Substitutions in a minibinder against an RsaL-like HTH domain-containing protein

The target was an RsaL-like HTH domain-containing protein.

Target sequence: MSPINHQISPDMDIKTEKDITPEVAKQLRVGSGLTQRAFWCSVGSNQASGHWFEVGKRKSIPRPIRTLIFLRYVANIDLDVSTIGGAMSMIRIGREISARLEAERAAAAATEAQRIADEAARKAKKFAA

Starting binder sequence: SVYEEMTDDELLDTFMDMQPELEDLVAQVQATGSEEDKQELQAKLIEDAYVMEIVLQRRKAKQ

Modelled complex:
Amino acid sequence: MSPINHQISPDMDIKTEKDITPEVAKQLRVGSGLTQRAFWCSVGSNQASGHWFEVGKRKSIPRPIRTLIFLRYVANIDLDVSTIGGAMSMIRIGREISARLEAERAAAAATEAQRIADEAARKAKKFAA
Amino acid sequence: SVYEEMTDDELLDTFMDMQPELEDLVAQVQATGSEEDKQELQAKLIEDAYVMEIVLQRRKAKQ
Repeated sequence: MSPINHQISPDMDIKTEKDITPEVAKQLRVGSGLTQRAFWCSVGSNQASGHWFEVGKRKSIPRPIRTLIFLRYVANIDLDVSTIGGAMSMIRIGREISARLEAERAAAAATEAQRIADEAARKAKKFAA
Repeated sequence: SVYEEMTDDELLDTFMDMQPELEDLVAQVQATGSEEDKQELQAKLIEDAYVMEIVLQRRKAKQ
């Protein structure tokens, strides 16, 4: 797990990809010690576009790029989508997340089914009496 | 987007299906080495990241 977030301003509050403004992205890059090319290519962009964001000529980072910035540099998911190794890491993480959430969904469904069964049994005893 | 309009169950099912599709694209890139396949993989990885973020955001909201 990369300790990136300890090198950025403590007054930044980055909760979702919506908080990734060009200013926040630049601060994350500088805090990570990365060049414009290294940072922006790692999140599916390029050096030229990254430069335009950082100097303020483009005010809005496309949502997919903001999402990759958030996942890689705020949530500390170690991936680089520009390489096969990074692609496989992202797929592995996606499988881990989806498996966990499916197990949680299945557990919740089992709990609700038991609740419904208990209520039906209670009602049946009431009417049979 | 279409993903943001999905229910939690629909979105999770969609996200689960994306992972083996991406794995197949990685295998295809490894087999062909073509720039077209690499571009397709990258586009789908960006879409995967977008869906993943929505999935994680909804999970955090439930906690």

All structures and effects on binding were computed with a model rather than measured.

The first candidate, A49L in the binder's second helix, was predicted to hold the target less tightly than the starting design, which served as the template. The alanine had touched target L68, and leucine extended that contact to target L71, L79 and M90. Elsewhere, binder Q30 picked up target I84, but binder M52 lost target M90. The larger side chain may have crowded a spot that was already adequately filled, and the template stayed as it was.

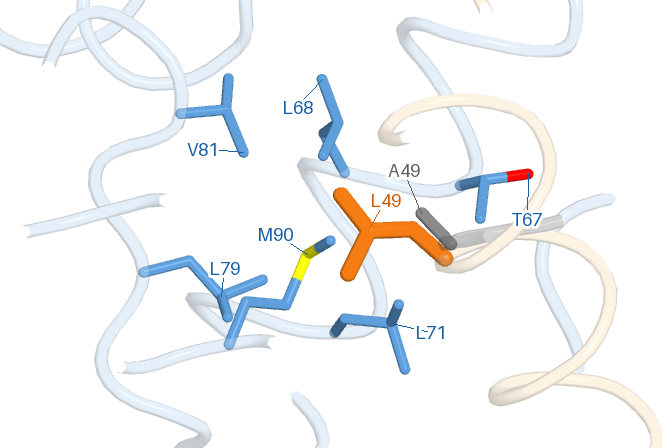
A49L is shown with the old side chain in gray, the new one in orange, and target T67, L68, L71, L79, V81 and M90 in blue. Dashes in these pictures mark polar contacts in a single prediction; a bond that most other predictions lack is treated as absent in the text.

Once F15D was made in the first helix, binding was expected to fall far below that of the template. The phenylalanine ring had lain against target G94 and I97, and with aspartate the binder could not be placed reliably. A helical glycine leaves a shallow hollow that a ring can cover, whereas a short carboxylate would presumably give up its water there for little return.

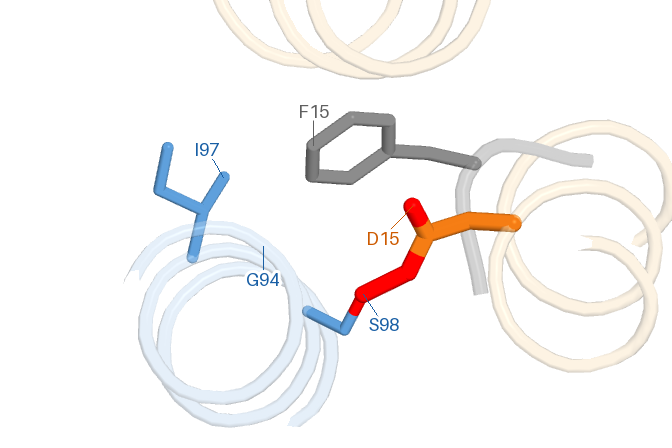
F15D is shown beside target G94, I97 and S98.

With A49I installed, the design was modelled as an inferior binder. Isoleucine kept the alanine's contact with target L68 and added target L71 and M90, but binder D48 and M52 both came away from target M90, and binder L45 from target V81. As with leucine, extra bulk here seemed to come at the expense of the neighbouring side chains.

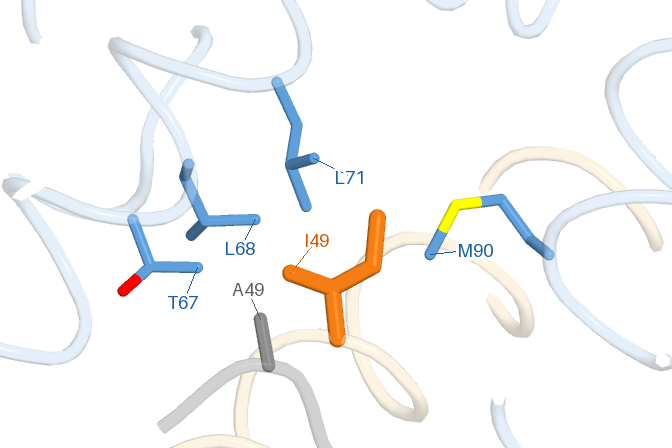
A49I is shown among target T67, L68, L71 and M90.

Against the template, F15T was predicted to give a far poorer binder. The ring over target G94 and I97 was gone, and no dependable arrangement of the complex emerged. Since threonine is uncharged, the aspartate's charge was probably not the whole explanation earlier. Both substitutions replaced a broad hydrophobic surface with something small and polar.

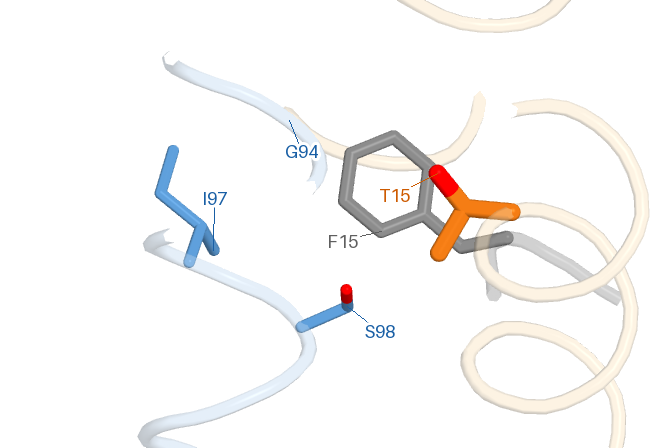
F15T is laid onto the template's pose, near target G94, I97 and S98.

Introducing L45D into the second helix sharply lowered the computed affinity. Leucine had nestled among target V81, A87 and M90, while the aspartate variant had no well-defined binding mode. That nonpolar patch offers no partner for a buried charge, which was the likely difficulty.

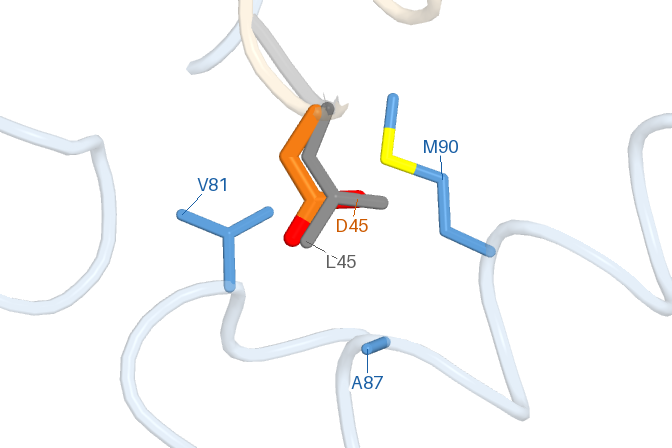
L45D is superposed on the template's pose, with target V81, A87 and M90.

L41Y, a turn earlier in the same helix, left the binder gripping the target less tightly in the prediction. Leucine had touched target A87. Tyrosine retained that contact, reached target I84 and formed a hydrogen bond to the backbone of target T83. These apparent gains did not explain the decline, and the starting design remained the template.

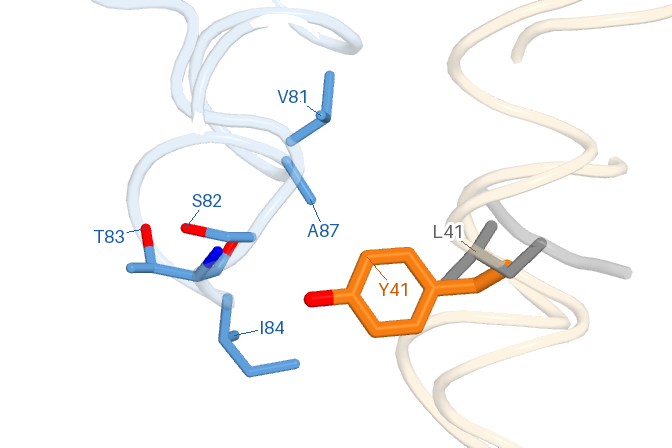
L41Y is shown alongside target V81, S82, T83, I84 and A87.

Once D13S was made in the first helix, binding was expected to increase greatly over the template. The aspartate had formed a salt bridge with target R105, whereas serine had no persistent contact with the target. Binder D9 also lost a backbone hydrogen bond with target R105, and binder M52 lost its contact with target M90. Those losses did not account for the gain. One possibility was that removing a charge eased repulsion in an acidic stretch of the binder that included D9, E10 and D17. This candidate became the template.

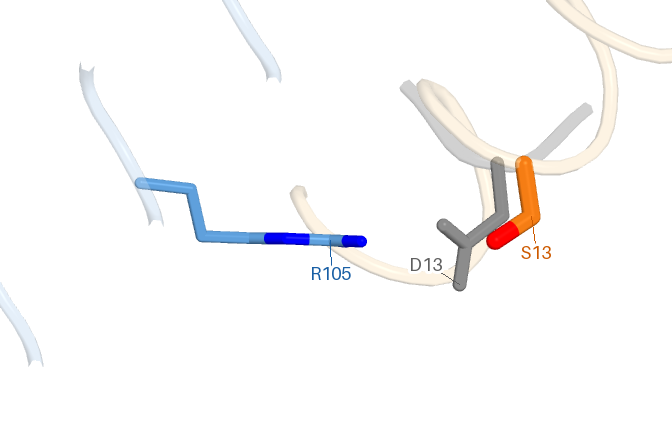
D13S is shown opposite target R105.

With V26I installed in the first helix of the new template, the design was modelled as a much inferior binder. Valine had rested against target I84, but isoleucine met target L71, on a different helix. Binder L12 lost target R105, and binder Y50 lost its hydrogen bond to target R63. Such a change of partners suggested that the binder had shifted on the target, perhaps because the original fit could not absorb an extra methyl group.

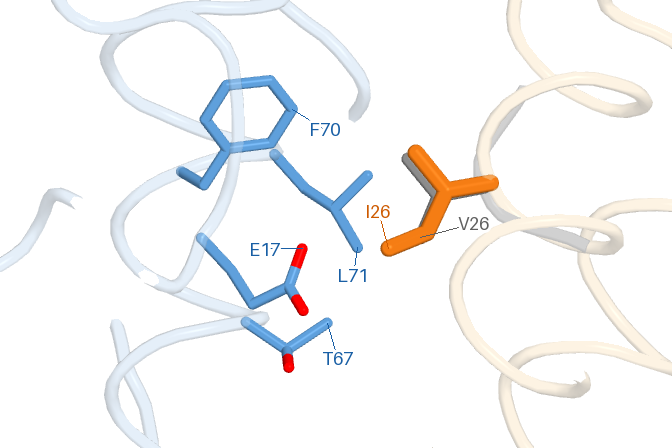
V26I is shown with the old binder laid onto the new pose, near target E17, T67, F70 and L71.

Compared with the template, E23T in the first helix was predicted to make a far poorer binder. The glutamate had lain along target I91 and formed a salt bridge with target R95. Threonine made only a hydrogen bond to that arginine, and new contacts from binder F15 to target S98 and from binder V26 to target M88 did not compensate. The site appeared to need glutamate's reach, its charge, or both.

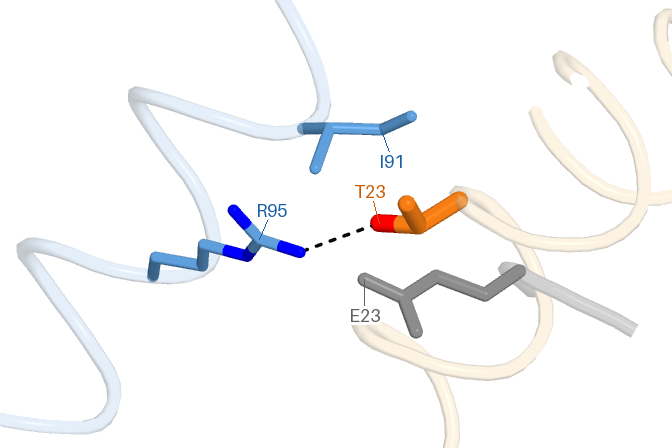
E23T is shown with target I91 and R95.

Introducing Q19F, also in the first helix, lowered the predicted affinity. Glutamine had contacted target G94 and R95, and phenylalanine kept both while adding target I91. Binder L41 and M52 also regained target A87 and M90, respectively. The contacts gave no clear reason for the loss, though a flexible polar side chain may sit more comfortably beside the arginine than a rigid ring does.

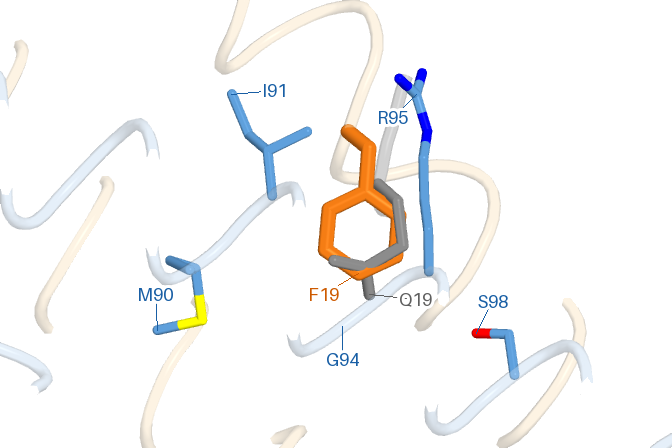
Q19F is shown against target M90, I91, G94, R95 and S98.

R59Y, near the end of the second helix, was predicted to leave the binder holding the target about as tightly as before. Arginine had touched target L101 and paired with target E104, but it also sat near the positive charge of target R100. Tyrosine kept only the contact with target L101. Losing an attraction and a repulsion together may have roughly cancelled out, and the substitution was not carried forward.

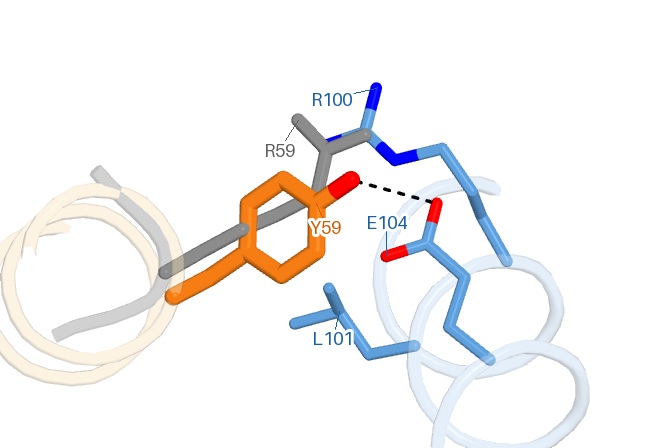
R59Y is shown beside target R100, L101 and E104.

Once E23R was made, binding was expected to drop steeply relative to the template. Where glutamate had engaged target I91 and R95, arginine yielded no trustworthy model of the complex. The reversal would put a positive charge opposite target R95, so the likeliest reading, consistent with E23T, was that the salt bridge mattered.

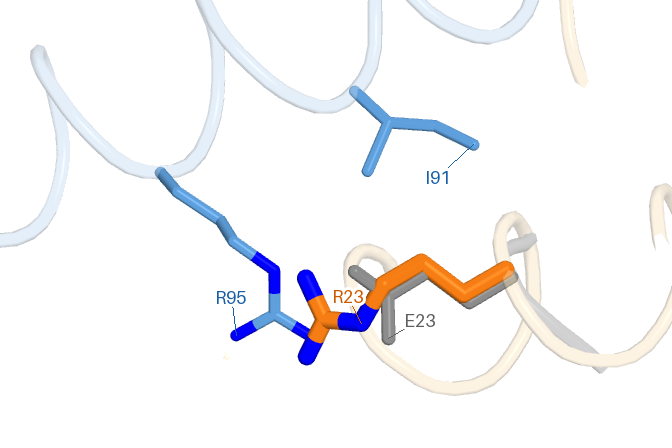
E23R is laid onto the template's pose, next to target I91 and R95.

With Y50M installed in the second helix, the design was modelled as a superior binder. Tyrosine had leaned on target R63 and hydrogen-bonded to it. Methionine gave up the hydrogen bond but stayed against the arginine, and also reached target P64 and T67. Its flexible nonpolar chain probably followed the surface of this helix better than the flat ring had. The candidate, carrying D13S and Y50M, became the template.

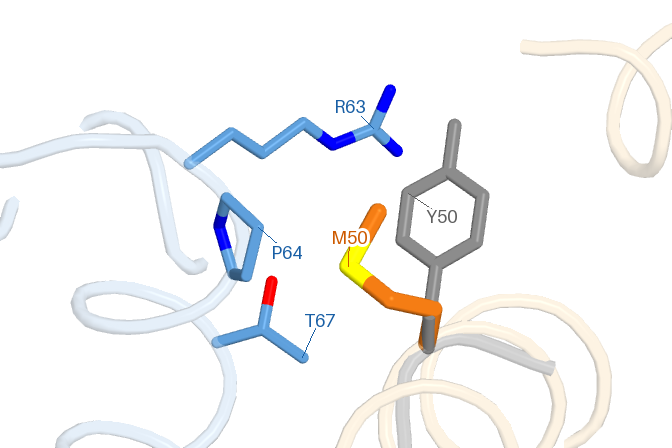
Y50M is shown with target R63, P64 and T67.

Against that template, Q42K in the second helix was predicted to leave binding essentially unchanged. Glutamine had touched target V81, and lysine touched target G44 instead, without forming a salt bridge. This looked like an even exchange between long polar side chains, and the template kept its glutamine.

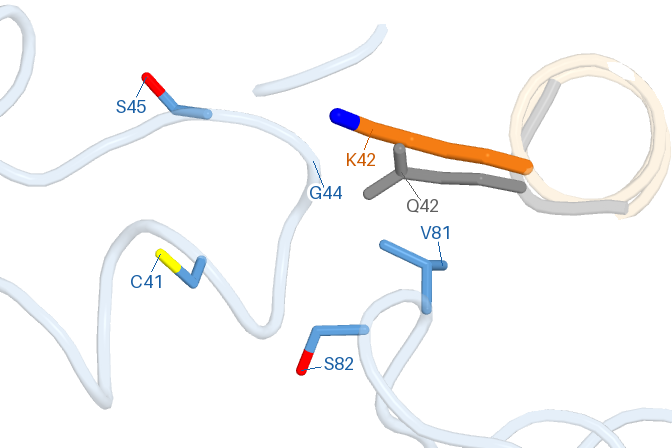
Q42K is shown among target C41, G44, S45, V81 and S82.

Introducing E23R into the template that now included Y50M greatly lowered the computed affinity. The glutamate had still been touching target I91 and pairing with target R95, and with arginine the binder's position again became uncertain. The improvement on the second helix apparently could not offset a charge reversal on the first.

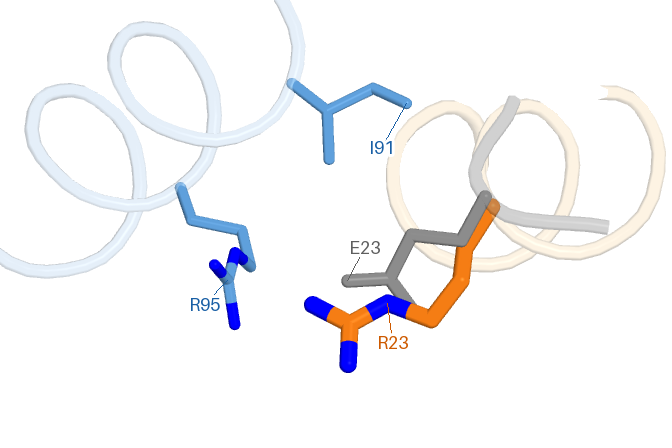
E23R is shown near target I91 and R95.

M52I, in the second helix, left the binder attached far less tightly in the prediction. Methionine had spanned target I77 and I97, while isoleucine reached only the latter. The losses spread along the binder's helix, with M50 parting from target T67, L56 from target I97 and R59 from target L101. A shorter side chain, branched close to the backbone, may have kept this helix from seating properly. The substitution was not kept.

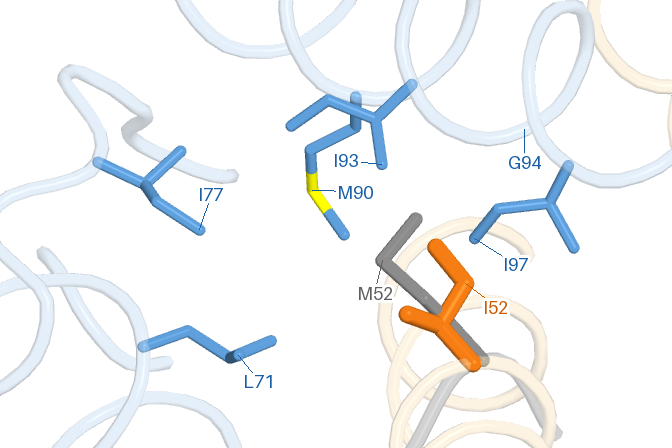
M52I is shown amid target L71, I77, M90, I93, G94 and I97.

The best design overall carried D13S and Y50M. It was predicted to bind far better than the starting design, and its interface was modelled with confidence.

Final binder sequence: SVYEEMTDDELLSTFMDMQPELEDLVAQVQATGSEEDKQELQAKLIEDAMVMEIVLQRRKAKQ

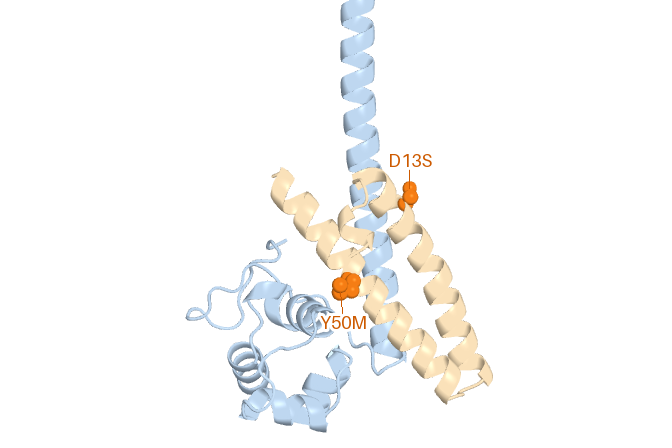
The final complex is shown with the target in pale blue, the binder in pale orange, and the side chains from D13S and Y50M as orange spheres.

Taken together, the predictions favored a binder that laid a well-fitted hydrophobic face across the target's helices. They pointed to a large nonpolar side chain such as binder F15 over target G94 and I97, an aliphatic one such as binder L45 among target V81, A87 and M90, and a long, unbranched one such as binder M52 between target I77 and I97. Methionine was also preferred to tyrosine at binder position 50, along target R63, P64 and T67. Among the charges, the predictions strongly favored glutamate at binder position 23, facing target R95, yet preferred serine to a salt-bridging aspartate at position 13. Binder positions 42 and 59 tolerated the substitutions tried.

The predictions argued against small polar residues at binder position 15, an acid at 45, a short neutral or a positive side chain at 23, and isoleucine at 52. They also disfavored the larger side chains tried in place of binder Q19, V26, L41 and A49, even where these touched more of the target.